Reading a minibinder interface on a Streptomyces PBS lyase

The target is a PBS lyase from an unclassified Streptomyces, and the sequence used here may be just one domain of it. The site lies on the helices near its N-terminus, where hydrophobic side chains are bordered by arginines and glutamates.

Target sequence: MDLPERLPRIVELMGDERLGSVVRTAAAGGLWEEALSVAAAVGGAQRQRIAELTARLDGAELDSLVRVTHTEGLWESLLPLVALLGAADRLAVARLESLRDPQVLAGVVRAVVATGLWGEFLPLVGVLPEESRKVVADAAAALGDTELDALAREVDKQDLWELVLPLVELMAEEGKERIFGLPAFQDQQ

Starting minibinder, 66 residues: NDFLKELVDEYFEVREELLKSIEKLEKSSKGSGKKKKEKKELSRLKAILVFVNLIFIAVISAEFFD

A model of the two together, with the target as the first chain:
């Protein structure tokens, strides 16, 4: 049996009402790793549907998702879902109380460094509150030169400089000086 | 109804394959030096099985009320 083929078909066969009921049941039971694992496994259009139905959960449920994601190390699964959201839903996620927590923000930056998911993360950063964006900026400034070089390469590859340069401008002056001293970042000025 | 029958059939096929894959990984992980990668995959498969079972429950519940 081919799980990557059959699992999306099960989700496809469910209408949005039933799929929404399953998402709500998972949220009520705190079954976030389970929901994220299925979302990652189905991909494509069915992942899009799960993302949209998840975004309809209330703020407390979404905060629970973010905090479990942080605690259990599930950013590699969650960030691709966030990347599928429309602008209004992305903004609502950016304003969650859990994303004002400096420990959560530092954690997602480390996860993004490890996974390379800058393209999925930076659009969310762009709509975070200023104080949260500052925490992300400071966490990024604390990365080593090798990690910052990898960030610059990924940003250049995906044409994400419009999202990164405002983040650099939020850094402390020492951080700005260090980063603009790196060859990969000097080419973008 | 053909739509519901297809969903139930797909559920049981996926469930059986997940259980077989889980059993295989549990046996293999007892003595293997590859425990970390196999343990992560085992956790992933178990998580998928839980969610798929929620799908089945939602389908059965709707059938009893419709």
């Amino acid at each position: 049996m081919d799980l990557p083929e059959r699992l999306p078909r099960i989700v496809e066969l469910m209408g949005d009402e039933r799929l929404g009921s399953v998402v709500r049941t998972a949220a009520a039971g705190g079954l976030w790793e389970e929901a994220l694992s299925v979302a990652a496994a189905v991909g494509g259009a069915q992942r899009q549907r799960i993302a949209e139905l998840t975004a309809r959960l209330d703020g407390a449920e979404l905060d629970s998702l973010v905090r479990v994601t942080h605690t259990e190390g599930l950013w590699e699964s969650l960030l691709p879902l966030v990347a599928l959201l429309g602008a209004a839903d992305r903004l609502a996620v950016a304003r969650l109380e859990s994303l004002r927590d400096p420990q959560v923000l530092a954690g997602v930056v480390r996860a993004v460094v490890a996974t390379g998911l800058w393209g999925e993360f930076l659009p969310l950063v762009g709509v975070l509150p200023e104080e949260s964006r500052k925490v992300v900026a400071d966490a990024a400034a604390a990365l080593g030169d090798t990690e910052l070089d990898a960030l610059a390469r990924e940003v250049d590859k995906q044409d994400l400089w419009e999202l990164v340069l405002p983040l650099v401008e939020l850094m402390a002056e020492e951080g700005k000086e260090r980063i603009f001293g790196l060859p990969a970042f000097q080419d973008q000025q | 109804n053909d739509f519901l029958k297809e969903l139930v059939d797909e559920y049981f096929e996926v469930r059986e394959e997940l259980l077989k894959s889980i059993e295989k990984l549990e046996k293999s992980s007892k003595g293997s030096g590859k425990k970390k990668k196999e343990k992560k995959e085992l956790s992933r498969l178990k998580a998928i099985l839980v969610f798929v079972n929620l799908i089945f429950i939602a389908v059965i519940s709707a059938e009893f009320f419709d």

All structures and binding effects here are computed rather than measured, so they could be mistaken.

The binder meets the site with two helices. On helix 1, Phe3, Glu6 and Leu7 gather around target Leu13, while Glu10, Glu13 and Val14 cover the stretch from target Arg6 to Ile10. On helix 2, Ser43, Ala47 and Val50 face target Glu33 and Glu34, and Ile48, Phe51, Leu54 and Ile55 lie against mostly nonpolar surface. Each candidate is made from the best design so far, the incumbent, and compared with it.

V14K may render the binder far less potent at binding the target than the incumbent. Binder Val14 rests against target Arg6 and Ile10, whereas the lysine version cannot be placed on the target with any confidence. A likely reason is that a long, positive side chain suits neither the nonpolar isoleucine nor the like-charged arginine. Valine stays.

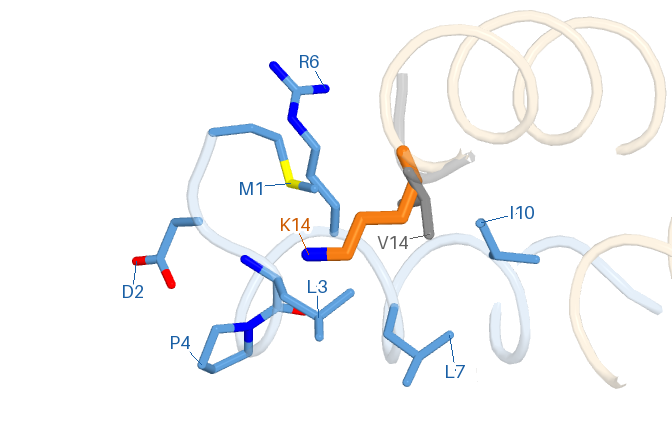
V14K is laid onto the earlier design's pose near target Leu3, Arg6, Leu7 and Ile10, with the old side chain gray, the new one orange and target residues blue. Dashes in these pictures mark polar contacts in a single prediction; the text follows the consensus of the predictions, so the two can differ.

Here's my read on F3L+F51T: probably a large loss in predicted affinity. Binder Phe3 touches target Leu13, and binder Phe51 spreads across target Val22, Ala26, Glu34, Ala35 and Val38. After the edits there is no reliable bound arrangement to inspect. I suspect position 51, since a small, polar threonine cannot cover what the ring covers, but the two edits are not tested apart. Neither is kept.

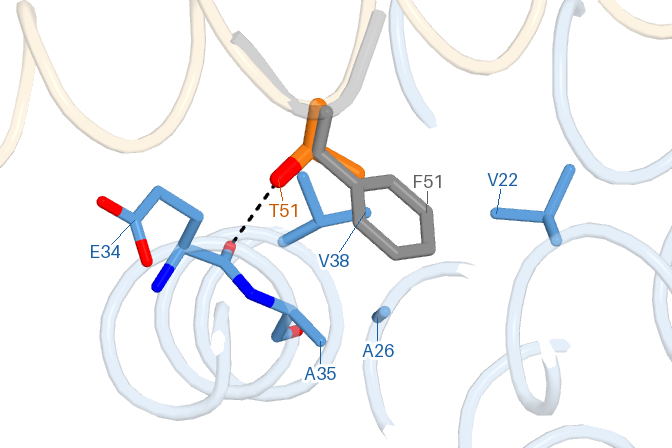
F51T is shown among target Val22, Ala26, Glu34, Ala35 and Val38.

The computed binding call for A47R is no real change. Like the alanine it replaces, binder Arg47 lies against target Glu33 and Glu34, and it adds a salt bridge to Glu33. Another appears between binder Glu13 and target Arg6, but binder Ser43 loses its hydrogen bond to Glu33. The changes may cancel, and exposed salt bridges often earn little because water already solvates the charges well. The incumbent stands.

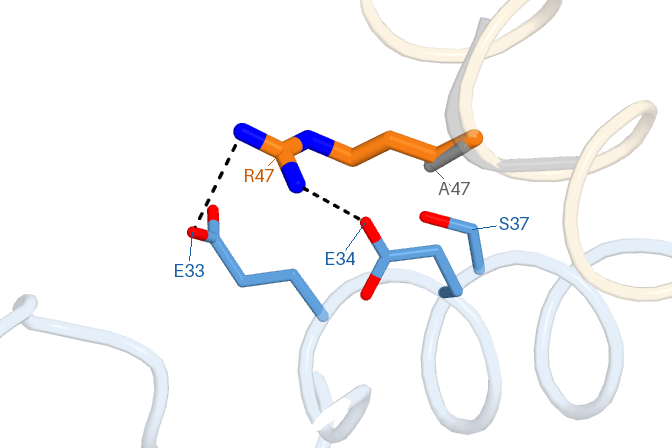
A47R is shown beside target Glu33, Glu34 and Ser37.

The predicted effect of L54M on binding is about neutral. Binder Leu54 contacts target Ala26, and methionine keeps that contact while reaching target Thr25 and Leu31. The wider reach may only repay the cost of ordering a more flexible side chain. Leucine is retained.

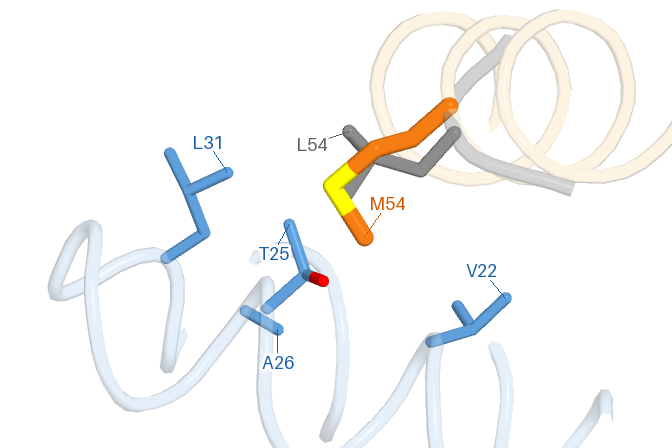
L54M is shown with target Val22, Thr25, Ala26 and Leu31.

Owing to E10F+L45Y, the modelled complex weakens. Binder Glu10 forms a salt bridge with target Arg6 and leans on Arg9 and Ile10. Phenylalanine touches all of these plus target Leu13 but cannot pair with a charge, and the bridge from binder Glu6 to target Arg9 goes too. Binder Leu45 only grazes target Leu3, while Tyr45 settles against it and hydrogen bonds to the backbone of target Asp2. Lost charge pairing may outweigh the added contact, though either edit could be responsible. Both are dropped.

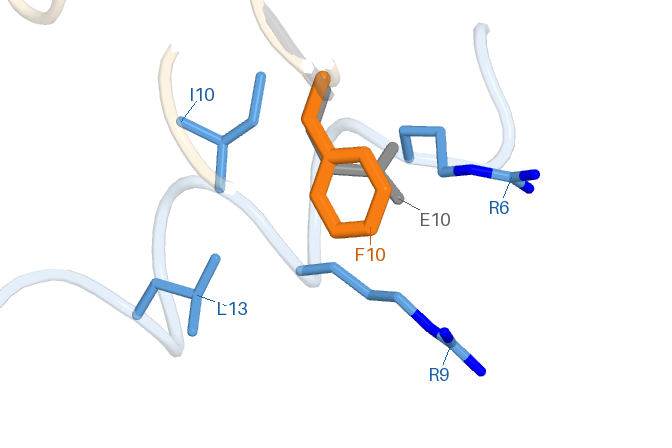
E10F is shown against target Arg6, Arg9, Ile10 and Leu13.

Here I55M is examined, and predicted binding is enhanced by it. Binder Ile55 sits in a hydrophobic patch made of target Ile10, Met14 and Val22. Methionine holds those contacts and extends to target Val11, although binder Leu54 slips away from target Ala26. A longer, unbranched side chain plausibly follows the shape of this patch better. This candidate becomes the incumbent.

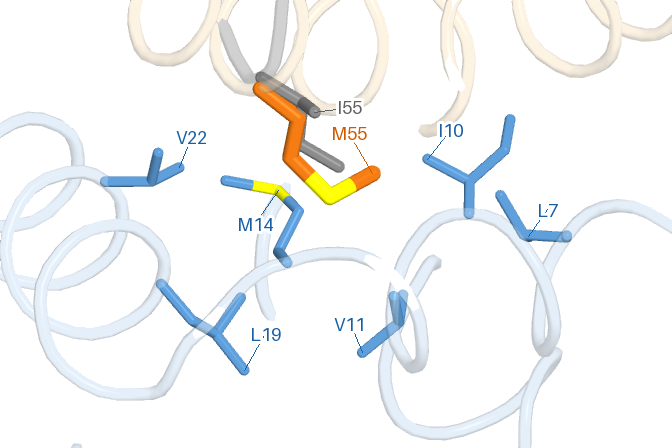
I55M is shown among target Ile10, Val11, Met14 and Val22.

F3Y is expected to leave the binder about as potent at binding as the incumbent. Either ring at binder position 3 rests on target Leu13, and the added hydroxyl finds no new partner, which probably explains the tie. Phe3 stays.

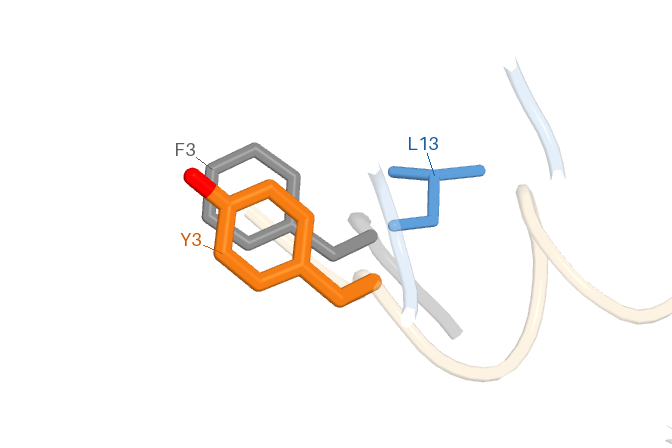
F3Y is shown next to target Leu13.

My read on V50I is probably no real difference in computed affinity. Binder Val50 contacts target Glu34, and isoleucine does the same. An extra carbon beside a charged residue seems to offer little, so the edit is not carried forward.

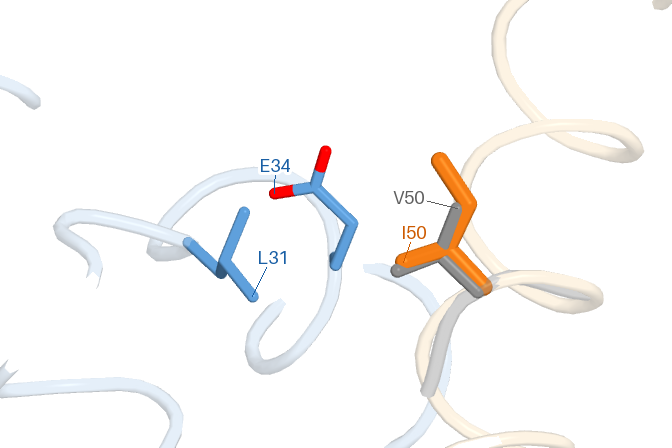
V50I is shown near target Leu31 and Glu34.

For R44A+V50P, the predicted binding call is a large loss. Binder Arg44 only brushes target Glu33, Ser37 and Ala41, and alanine keeps just a faint contact with Ser37. Binder Pro50 still meets target Glu34 as valine does, so the contacts explain little. Proline lacks the backbone NH needed for helical hydrogen bonding and may disturb helix 2 right beside Phe51. Removing a positive charge near the target's glutamates could also contribute. The candidate is set aside.

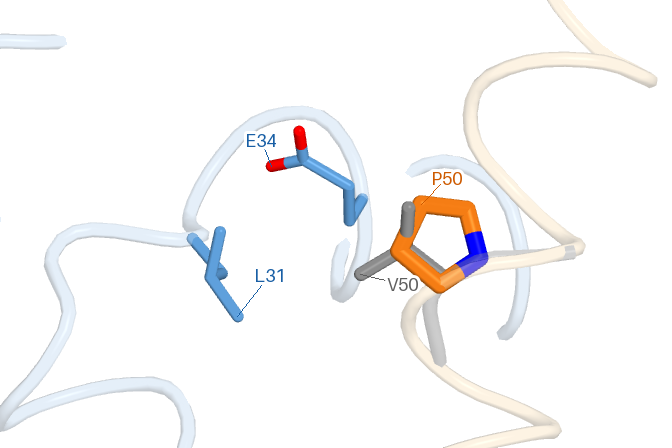
V50P is shown near target Leu31 and Glu34.

The modelled effect of E17L+M55I on binding is roughly neutral. Binder Glu17 touches target Met1, whereas leucine lies along target Asp2, Leu3 and Arg6. Returning to Ile55 gives up target Val11, and a salt bridge from binder Glu63 to target Arg18 also disappears. Since I55M alone is a predicted gain, Leu17 may be making up for its reversal, but E17L is never tested alone. The incumbent keeps Glu17 and Met55.

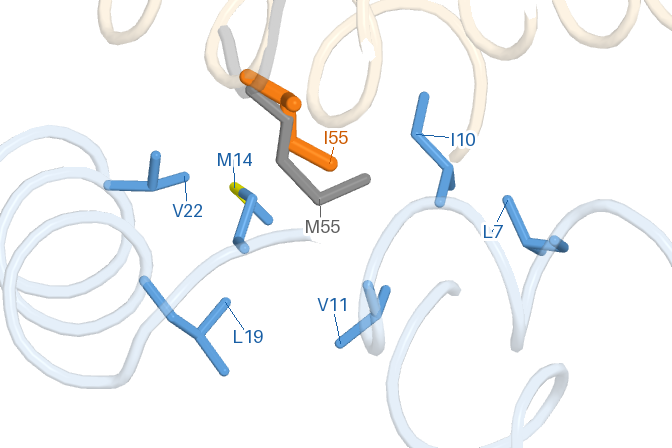
M55I is shown among target Ile10, Val11, Met14 and Val22.

Owing to Y11H+A47M, the complex is predicted to weaken sharply. Binder position 11 barely reaches target Ile10 with either ring, and binder Met47 meets target Glu33 and Glu34 as alanine does. The hydrogen bond from binder Ser43 to Glu33 is lost, but A47R loses it too without a net penalty, so the contacts don't account for the drop. Tyrosine might support the binder's own fold, or methionine might sit poorly against the acidic pair. Neither edit is adopted.

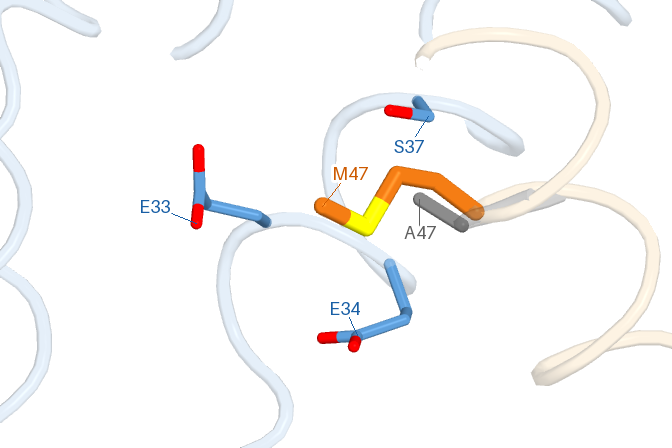
A47M is shown beside target Glu33, Glu34 and Ser37.

Here E17Q+E63T is examined, and computed binding is essentially unaffected. Binder Gln17 trades the glutamate's contact with target Met1 for hydrogen bonds to the backbone of target Asp2 and Leu3. Binder Thr63 gives up the salt bridge with target Arg18 and hardly reaches that residue. One polar gain may offset one polar loss, or both may matter little at the edges of the site. The incumbent is unchanged.

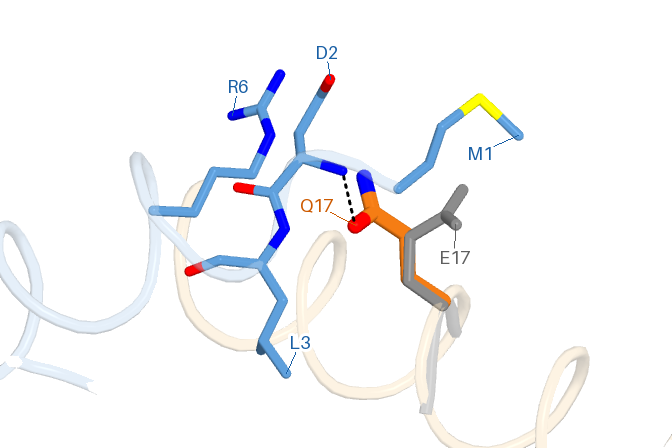
E17Q is shown with target Met1, Asp2, Leu3 and Arg6.

L7F+V50K may render the binder more potent at binding than the incumbent, going by the prediction. Binder Leu7 contacts target Leu13, but Phe7 lies on target Ile10 and Met14, joining binder Met55 on that patch. Nearby, binder Phe3, Glu10 and Tyr11 gain contact with target Arg18, Leu13 and Ile10, respectively. Binder Lys50 stays against target Glu34, a reasonable charge match, though no salt bridge appears. The new contacts suggest a better seated helix 1, but the credit belongs to the pair. Both edits join Met55 in the new incumbent.

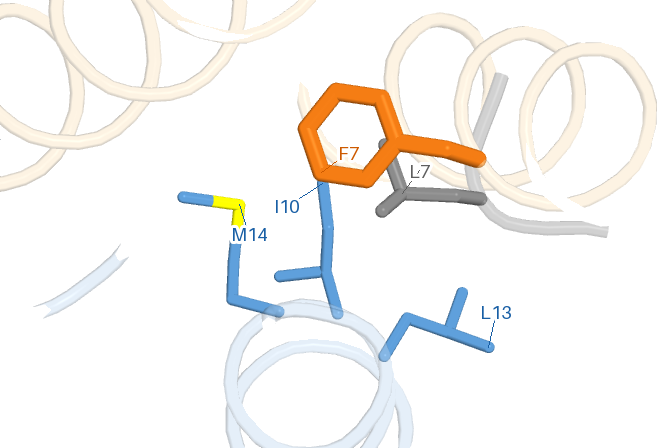
L7F is shown against target Ile10, Leu13 and Met14.

Here's my read on E13A+M55Y: probably a large loss in modelled affinity. Binder Ala13 still touches target Arg6 but loses the glutamate's salt bridge to it. Binder Tyr55 keeps the methionine's partners and adds target Leu19, while binder Ser43 and Ala47 both let go of target Glu33. A rigid ring with a polar tip may fit the hydrophobic patch badly and shift helix 2, although the missing bridge could matter as well. The incumbent holds.

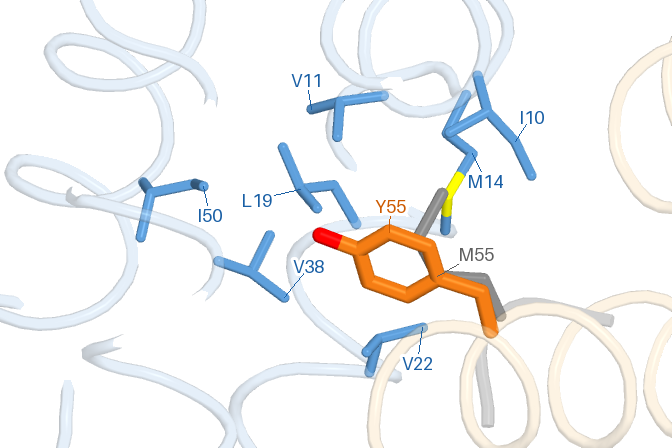
M55Y is shown among target Ile10, Val11, Met14, Leu19 and Val22.

The predicted binding call for A47N is no appreciable change. Binder Asn47 keeps the alanine's contacts with target Glu33 and Glu34, and the hydrogen bond from binder Ser43 is again lost. A polar amide seems to be tolerated beside these acids without adding anything. Ala47 remains.

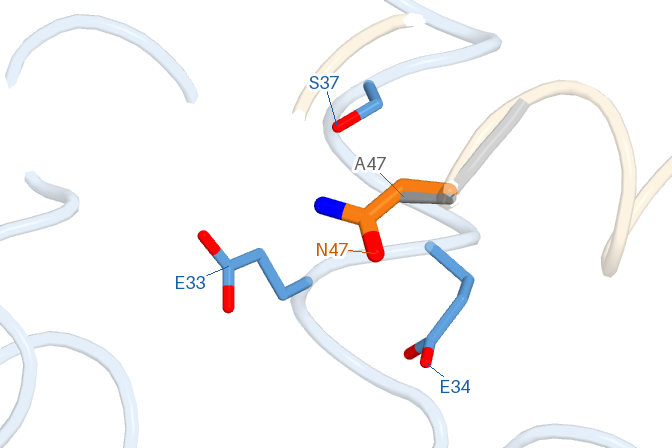
A47N is shown beside target Glu33, Glu34 and Ser37.

The computed effect of A47T on binding is detrimental. Binder Thr47 also keeps the contacts with target Glu33 and Glu34, and binder Ser43 also loses its hydrogen bond. Further along, though, binder Met55 loses target Ile10 and Val11 while binder Phe51 picks up target Ala26. Unlike alanine, arginine or asparagine, threonine branches at its beta carbon, and bulk so near the backbone may tilt helix 2. The edit is discarded.

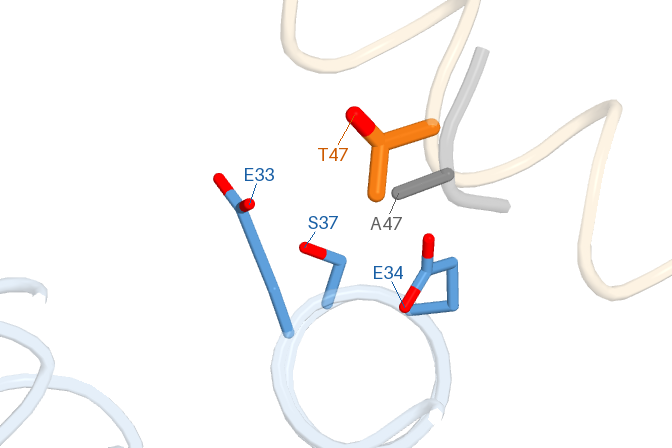
A47T is shown beside target Glu33, Glu34 and Ser37.

The best design overall is L7F+V50K+I55M, which has a confidently modelled interface and is predicted to bind far better than the start.

Final sequence: NDFLKEFVDEYFEVREELLKSIEKLEKSSKGSGKKKKEKKELSRLKAILKFVNLMFIAVISAEFFD

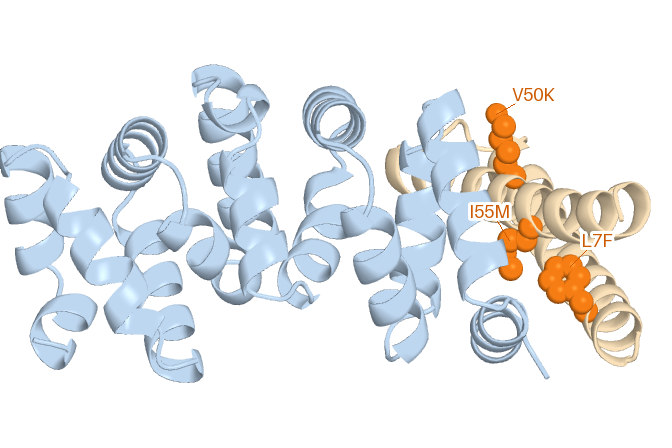
The whole final complex is shown with the target pale blue, the binder pale orange and the side chains changed by L7F+V50K+I55M as orange spheres.

What the predictions favor against this target is well-fitted nonpolar coverage of its Ile10, Val11, Met14 and Val22. Methionine at binder position 55 has the cleanest support, and Phe7 comes out ahead in combination with Lys50. Around them, the favored binder keeps a compact hydrophobe at 14, Ile48 against target Leu7, Ser37 and Val38, and a broad aromatic ring at 51. At the charged borders, it sets Glu10 and Glu13 opposite target Arg6, Lys50 beside target Glu34, and a small alanine at 47, where arginine and asparagine are also tolerated.

The predictions argue directly against lysine at binder position 14 and threonine at 47. Paired edits give less certain warnings against shrinking Phe51, putting tyrosine at 55 or proline at 50, removing the glutamates that face target Arg6, and combining His11 with Met47. Conservative swaps such as F3Y, V50I and L54M make little predicted difference, and touching more of the target is not enough by itself: the shape and polarity of the side chain have to suit the patch it reaches.